# Designing a minibinder for HrcA

The target is the heat-inducible transcription repressor HrcA C-terminal domain-containing protein from Candidatus Terrybacteria.

Target sequence: MALDVRRSAILETLVRAYLHDGAPLSSQFIAGRMPFPVSSATVRNEMAVLEKEGYLVQPHVSAGRIPTAEALRIVVHRMREQRSLAHAIPHREAPHREVADNGALARRLAYEVHAAAFIASGAQEVFAGFEFVLASPELRDGEALADFAQLLNTAAFWRERLMAALTDPLLVFIADENPIFPTAHFSVVAARLGSGALAALVGPLRMRYDLAISSLDHFVTA

Starting binder: HSSEESLEELAEKLRELLERFEEKAKNSDSDDFRELLAEFFEEFFEIKQEAARIGEKGGSSGEELQEAFSESFKEFIELVKEYVKKNQ

Structure prediction before any mutation:
């Protein structure tokens, strides 16, 4: 379903704020952050339409509204496109981001993004950052915890499945798009690095996609 | 540091890891359990990576150890599911 320009801008503003703050957002908050003047009443009406169309949901009765997986896909796809445009502008290498080996790289990526990191190169496979995912509020849900354990149970297939799915040097797989293990609880940002290694960042749906994309991007173009 | 570590030693480390996890999980609250999971995952994949390095040219011995990792992880998954059921 196609969204008009104003409704799409409201959805993008809401998704970006949700990913950053992690809390349901009011129509007044969103109105104040729009790129052009919009009343809070208009934003509230548009949010009701977005909810009816399946882009917003109340996760439980007392909660505000949050974006669905479909809403995340729309906005995260735009983030990835913006990465492509940024590559057209000279990008300075970050000298202070020197990394000695894949283990150190995995730990660094995991820390920066607060997600689980996977790097595969030759016979080497390295994981880091399970504590970040396990500490997240989303994993207080036992179903999410069990799904995370099952996702890791398929570790032997991660390289194969991710490589088969990476039709671009960097892609994002949200919820049931996950090529490793279908789940409603986790997303993957994966890339082929300039070194030839495969890297992936795995986290709950509220994962910092912007940080994951930018952090991996530094190593795709190198 | 140990280039002399054998696949048998790694299998024993895996068995000891699972035994420690099972024992500690019985007495863990939710936060302790999640910390225990993080420790388990880190040790498990460190052992798996070392086994892969040794078995890169090891043939059937390396494959048998990979099967043992798969079976051990299935047992671990069942323990996690049991914990989730008991703490709902």
């Amino acid at each position: 379903m196609a969204l008009d320009v104003r409704r799409s801008a409201i959805l993008e503003t809401l998704v970006r704020a949700y990913l950053h703050d992690g809390a349901p957002l009011s129509s007044q908050f969103i109105a104040g952050r729009m790129p052009f003047p919009v009343s809070s009443a208009t934003v509230r009406n548009e949010m009701a339409v977005l909810e009816k169309e399946g882009y917003l949901v109340q996760p439980h009765v007392s909660a505000g509204r949050i974006p669905t997986a479909e809403a995340l896909r729309i906005v995260v796809h735009r983030m990835r496109e913006q990465r492509s445009l940024a590559h057209a502008i000279p990008h300075r290498e970050a000298p202070h981001r020197e990394v000695a080996d894949n283990g150190a790289l995995a730990r660094r990526l995991a820390y920066e993004v607060h997600a689980a990191a996977f790097i595969a190169s030759g016979a080497q496979e390295v994981f880091a950052g399970f504590e970040f995912v396990l500490a997240s509020p989303e994993l207080r849900d036992g179903e999410a915890l069990a799904d995370f354990a099952q996702l890791l149970n398929t570790a032997a297939f991660w390289r194969e499945r991710l490589m088969a799915a990476l039709t671009d040097p960097l892609l994002v797989f949200i919820a049931d798009e996950n090529p490793i293990f279908p789940t409603a609880h986790f997303s993957v940002v994966a890339a082929r690095l300039g070194s030839g290694a495969l890297a992936a960042l795995v986290g709950p749906l509220r994962m910092r996609y912007d940080l994951a994309i930018s952090s991996l991007d530094h190593f795709v173009t190198a | 540091h140990s280039s002399e570590e054998s696949l048998e030693e790694l299998a024993e480390k895996l068995r000891e890891l699972l035994e420690r996890f099972e024992e500690k999980a019985k007495n863990s609250d939710s936060d302790d359990f999640r910390e225990l999971l993080a420790e388990f995952f880190e040790e498990f994949f460190e052992i798996k990576q070392e086994a892969a390095r040794i078995g890169e040219k090891g043939g059937s011995s390396g494959e048998e150890l990979q099967e043992a990792f798969s079976e051990s992880f299935k047992e671990f998954i069942e323990l996690v599911k049991e914990y989730v059921k008991k703490n709902q």

Nothing was measured: all structures and effects on binding are computed predictions.

## S70->D/V84->I

On the binder's third helix, S70 grazes the target's N153 and V84 rests against its G142. Does binding get worse or better with this mutant?

Result: Worse, the model predicts. It cannot place the mutant reliably, so neither substitution can be singled out. The starting design stays.

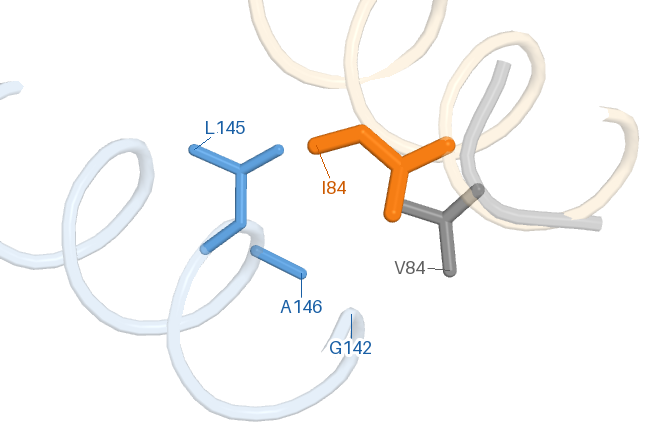
V84->I near G142, L145 and A146, with the old side chain gray, the new one orange and target residues blue. Here and below, any dashes link polar atoms that lie close in one sampled model; the text counts only contacts that most of the models share.

## F45->Y/E56->D/F73->Y

The binder's F45 (helix 2) meets target F127, F130 and A155, E56 brushes A123, and F73 (helix 3) lies against L152 and N153. Should we expect these substitutions to leave binding intact, or change it?

Result: Change it, for the worse, in the prediction. No dependable complex emerges. Added hydroxyls may be costly to bury on this largely nonpolar surface.

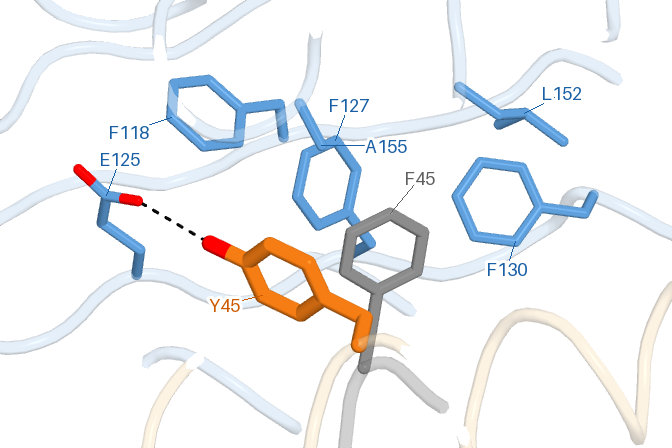
F45->Y among target F127, F130, L152 and A155.

## E42->Q/G58->N

In binder helix 2, E42 sits close to the target's E131, another negative charge, while G58 makes no lasting contact. Is binding impaired by this pair?

Result: Not at all; predicted binding is greatly enhanced, making this the best design so far. Q42 hydrogen-bonds to the target's F127 backbone and leans on F130. Binder A38 gains contact with F130, and Y83 with L145. N58 stays unengaged, so trading repulsion for a hydrogen bond is the likelier explanation.

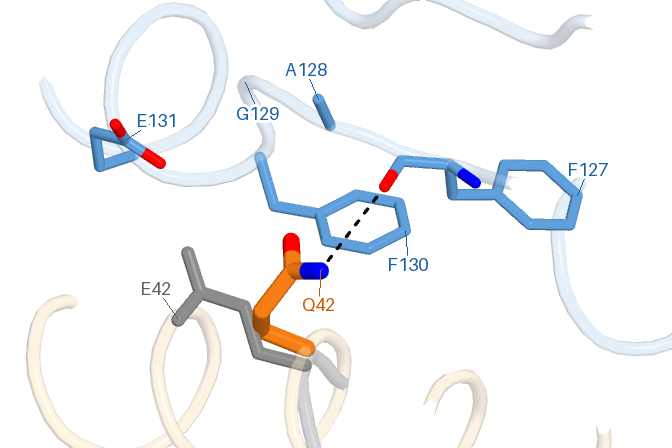
E42->Q beside target F127, F130 and E131.

## F41->Q/F45->L/F73->K

Binder F41 nestles among target F130, L134, F148, A149 and L152. F45 touches F127, F130, L152 and A155, and F73 covers L152 and N153. If we introduce these substitutions, should the binder improve?

Result: No, expect a large decline. The model finds no convincing arrangement. Removing these rings and adding polar groups probably undermines the hydrophobic center of the interface.

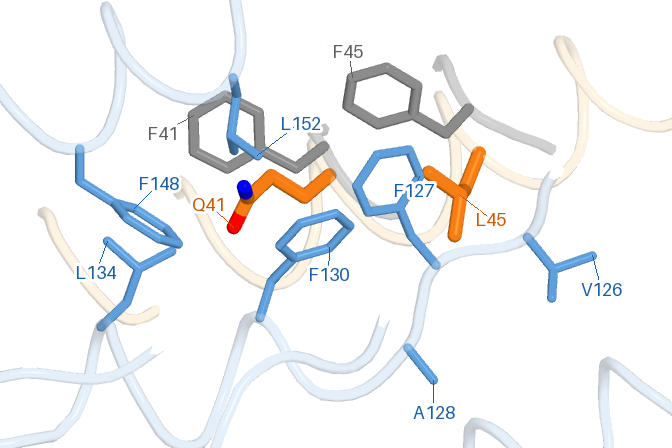
F41->Q/F45->L near target F127, F130, F148 and L152.

## D31->E/V84->I

Binder D31, early in helix 2, forms a salt bridge with target R140, and V84 touches G142. Does this mutant bind worse or better?

Result: Worse, most likely, by the prediction. I84 extends its reach to L145 and A146, but E31 only skims R140, and binder Y83 leaves L145. These losses may outweigh the extra packing.

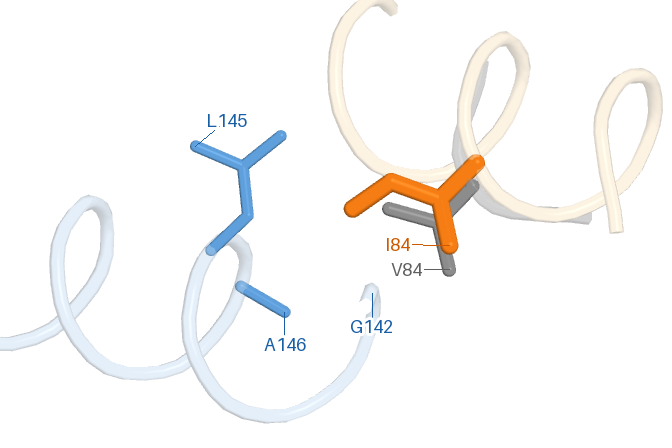
V84->I beside target G142, L145 and A146.

## D31->E/L37->A

Binder D31 pairs with target R140, and L37, on the same helix, lies against L134 and L145. Will binding stay intact, or change?

Result: It is predicted to change, much for the worse, with no reliable placement. Alanine is probably too short to cover the target's leucines, though E31 may share the blame.

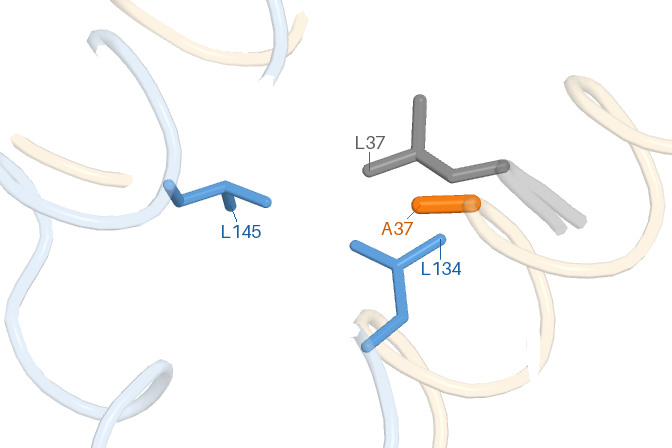
L37->A facing target L134 and L145.

## F41->L/E46->D

Binder F41 contacts target F130, L134, F148, A149 and L152, while E46, also in helix 2, has no regular partner. Is binding impaired here?

Result: No, it is predicted to be enhanced, and this becomes the best design so far. L41 keeps only F130 and L152, and D46 remains uninvolved. Leucine may fit more comfortably, but the contacts alone do not explain the gain.

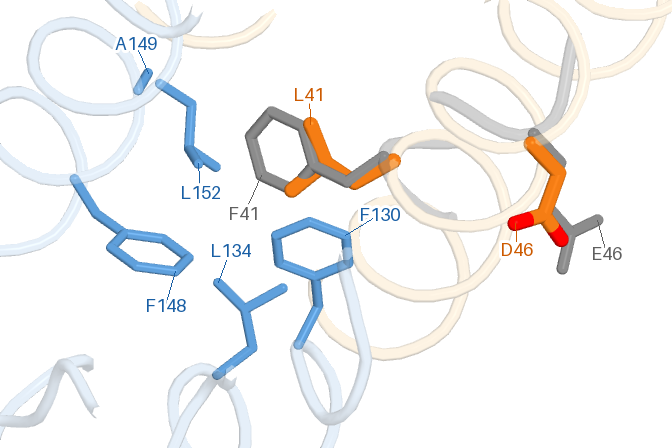
F41->L/E46->D with target F130, L134, F148 and L152.

## R34->H/F45->G

Binder R34 (helix 2) lies along target L134 and hydrogen-bonds to the L139 backbone. F45 meets F127, F130, L152 and A155. Should we expect an improvement from this mutant?

Result: No, a steep decline is predicted. The binding arrangement becomes uncertain. Histidine lacks arginine's reach, and glycine presumably leaves a hole while loosening the helix.

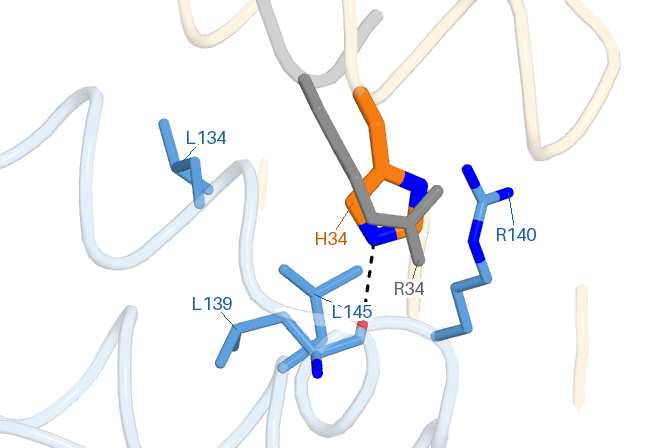
R34->H near target L134, L139 and R140.

## L41->P/F73->I

Binder L41 touches target F130 and L152, and F73 touches L152 and N153. Does binding get worse or better?

Result: Far worse, in the model, which settles on no trustworthy complex. Proline probably disrupts helix 2, obscuring any effect of I73.

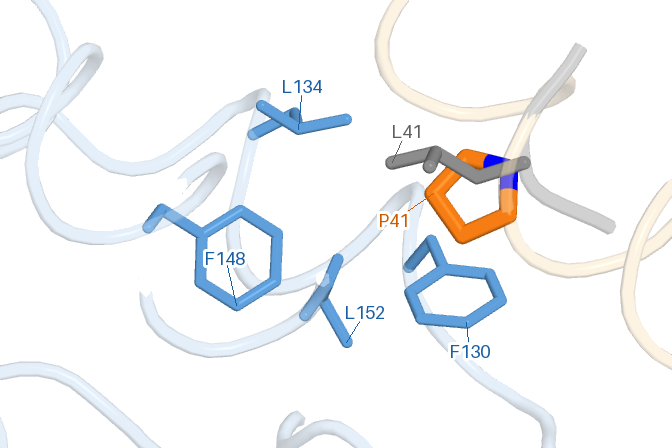
L41->P near target F130 and L152.

## L41->G/F45->L

Binder L41 and F45, a helical turn apart, share target F130 and L152; F45 also reaches F127 and A155. Do these substitutions leave binding intact, or change it?

Result: Expect a large change for the worse. The mutant cannot be positioned with confidence. Shrinking both side chains likely strips away central nonpolar packing.

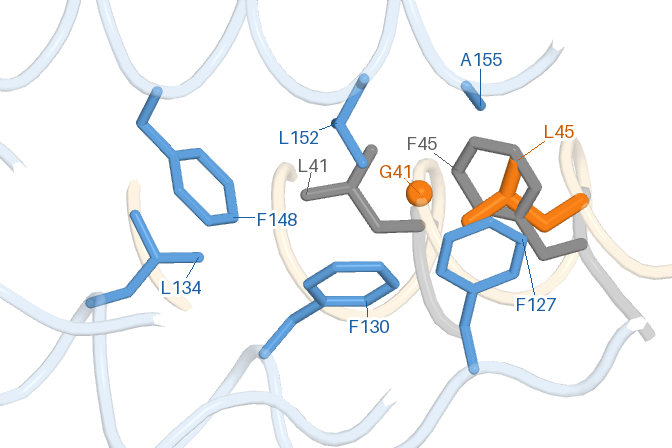
L41->G/F45->L among target F127, F130, L152 and A155.

## D31->Y/L41->I/V80->F

In the best design so far, D31 has no persistent target contact, L41 meets target F130 and L152, and V80 (helix 3) meets L145. Is binding impaired by this trio?

Result: Yes, severely, according to the prediction. Y31 finds no partner, and I41 keeps leucine's contacts. F80 adds F148, A149 and L152, but binder F73 loses N153, I77 loses A149 and V84 loses G142. The bulky ring may prop helix 3 away from the target.

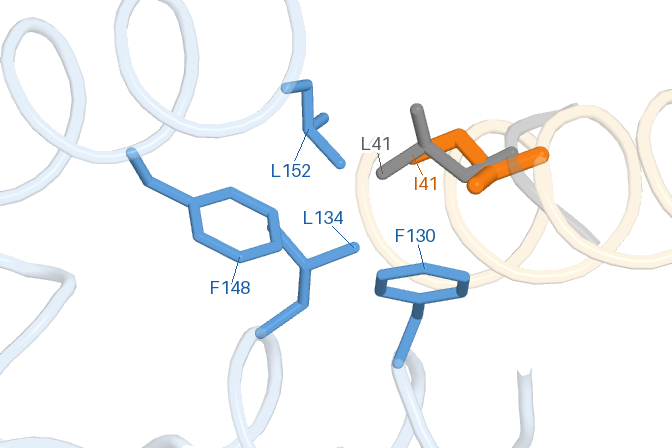
L41->I beside target F130 and L152.

## Q42->Y/Q49->H

Binder Q42 touches target F130 and bonds to the F127 backbone. Further along helix 2, Q49 rests on Q124 and bonds to the E125 backbone. If we introduce this pair, should the binder improve?

Result: No, expect a large decline. Y42 touches F130 and E131 and hydrogen-bonds to E131 and the G129 and F130 backbone. However, H49 only grazes E125, and binder A38 loses F130. The new bonds apparently cannot replace those to the target's strand.

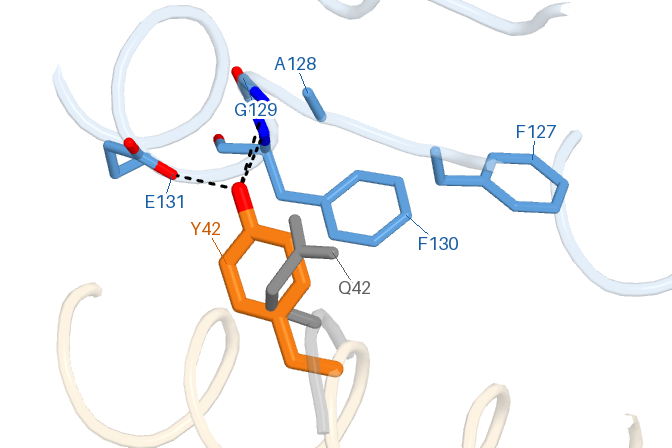
Q42->Y near target F127, G129, F130 and E131.

## R34->K/L37->R/F76->Q

Binder R34 contacts target L134 and the L139 backbone, L37 covers L134 and L145, and F76 (helix 3) brushes A149. Is binding worse or better with this mutant?

Result: Much worse, the model suggests, and it offers no reliable placement. A plausible cause is arginine's charge facing the target's leucines.

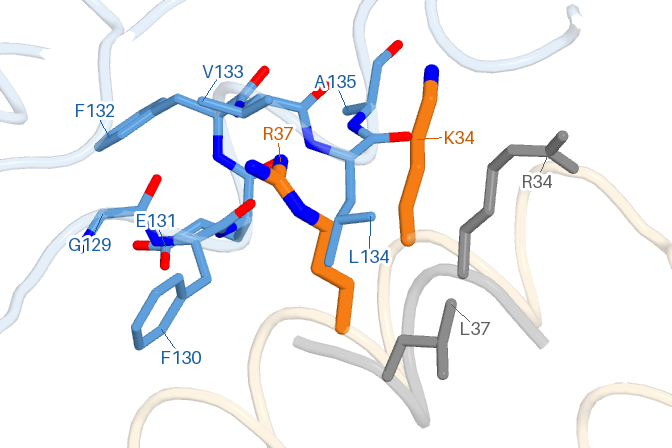
R34->K/L37->R near target F130, E131 and L134.

## L41->A/F73->Y

Binder L41 sits against target F130 and L152, and F73 against L152 and N153. Should we expect binding to hold, or change?

Result: Expect a change for the worse. Y73 keeps its packing and adds hydrogen bonds to the L152 and N153 backbone, and binder F33 reaches L145. A41 loses L152, however, and the resulting gap may cost more than those gains repay.

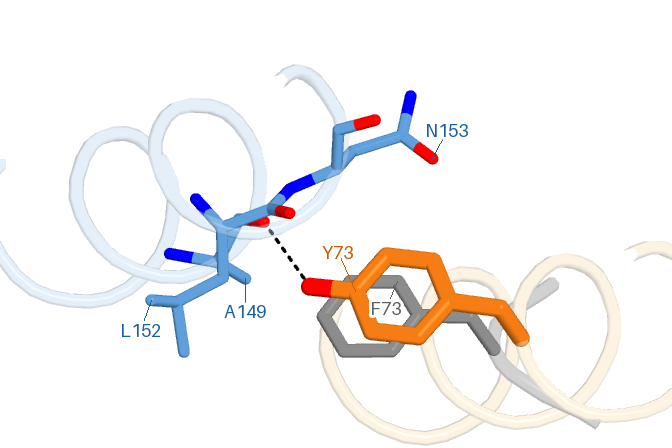
F73->Y beside target A149, L152 and N153.

## L37->P/A38->G

Binder L37 meets target L134 and L145, and A38 fits against F130 and E131. Is binding impaired by these substitutions?

Result: Yes, it is predicted to be badly impaired, with no credible complex. Adjacent proline and glycine probably destabilize helix 2 where it meets the target.

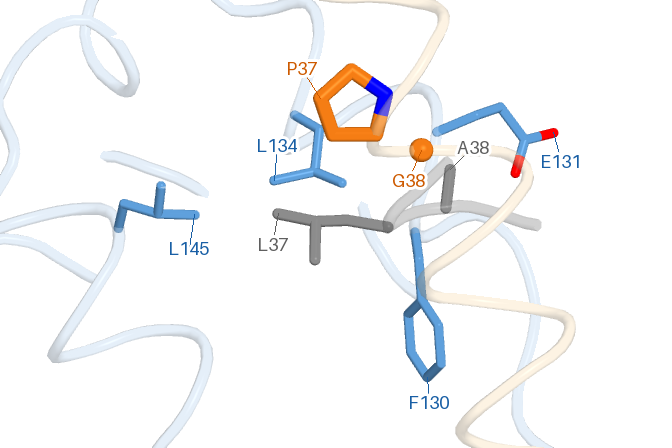
L37->P/A38->G near target F130, E131, L134 and L145.

## Q42->A/F45->Y

Binder Q42 bonds to the target's F127 backbone and touches F130, while F45 contacts F127, F130, L152 and A155. Should this mutant improve the binder?

Result: No, expect a sharp decline. Its position on the target is unresolved. Alanine cannot make glutamine's hydrogen bond, and tyrosine's hydroxyl may suit the nonpolar patch poorly.

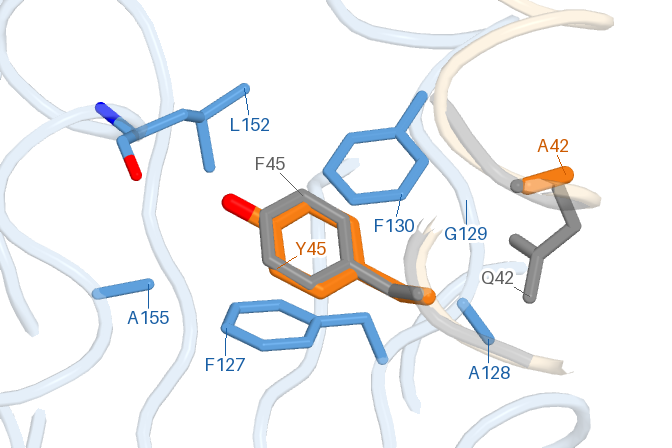
Q42->A/F45->Y near target F127, F130, L152 and A155.

## L14->V/Q49->N/V84->I

Binder L14 (helix 1) has no stable target contact. Q49 touches target Q124 and bonds to the E125 backbone, and V84 meets G142. Does binding get worse or better?

Result: Better, the model predicts, making this the best design so far. N49 keeps the bond and nestles against both Q124 and E125, I84 adds L145 and A146, and V14 stays unengaged. Closer packing may help, but I84 also appeared in two poorer mutants and cannot be credited alone.

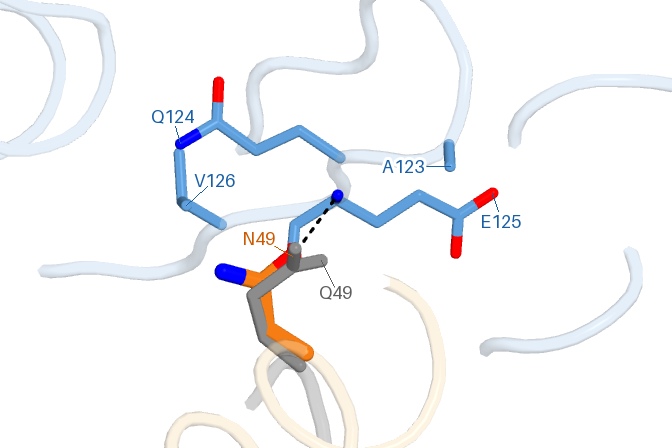
Q49->N beside target Q124 and E125.

## E75->R/I77->F

In binder helix 3, E75 makes no lasting contact and I77 touches target A149. Will these substitutions leave binding intact, or change it?

Result: Change it, for the worse, in the prediction. F77 keeps A149 and adds Q150, while R75 finds no partner. The contacts do not account for the decline.

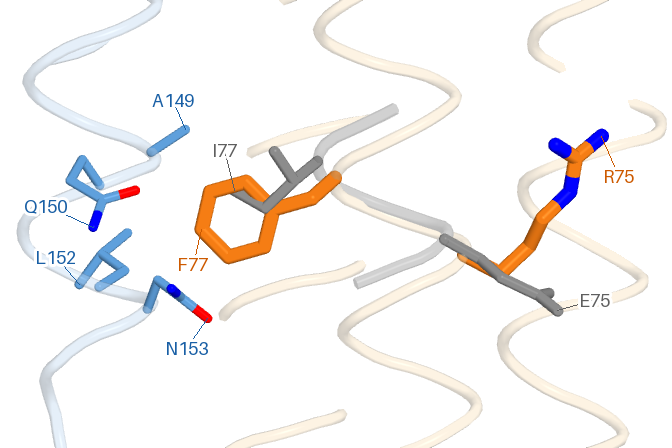
E75->R/I77->F with target A149, Q150 and N153.

## The final design

The best design overall carries E42->Q/G58->N, F41->L/E46->D and L14->V/Q49->N/V84->I. It is predicted to bind far better than the start, with a confidently modelled interface.

Final binder: HSSEESLEELAEKVRELLERFEEKAKNSDSDDFRELLAEFLQEFFDIKNEAARIGEKNGSSGEELQEAFSESFKEFIELVKEYIKKNQ

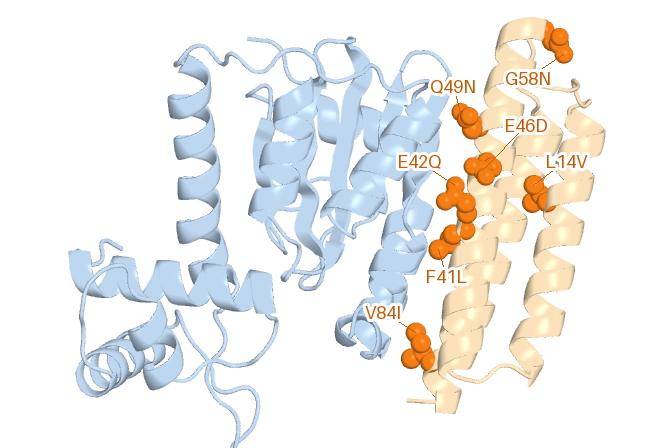
The final complex, with the target pale blue, the binder pale orange and side chains that differ from the start as orange spheres.

## What this target wants

The predictions favor a nonpolar center on binder helix 2: L37 against target L134 and L145, small A38 against F130 and E131, L41 against F130 and L152, and aromatic F45 against F127, F130, L152 and A155.

Around it, they favor neutral amides, Q42 and N49, bonding to the target's strand backbone at F127 and E125. Binder R34 bonds to the L139 backbone, and D31 can pair with R140.

On helix 3, they favor F73 over target L152 and N153, with medium-sized nonpolar residues at 77, 80 and 84 along G142, L145, A146 and A149.

They disfavor a negative charge near target E131, proline or glycine in the contacting stretch of helix 2, polar or tiny replacements in the nonpolar center, and bulky rings at binder positions 77 and 80. Every mutant combines substitutions, so these preferences are inferences.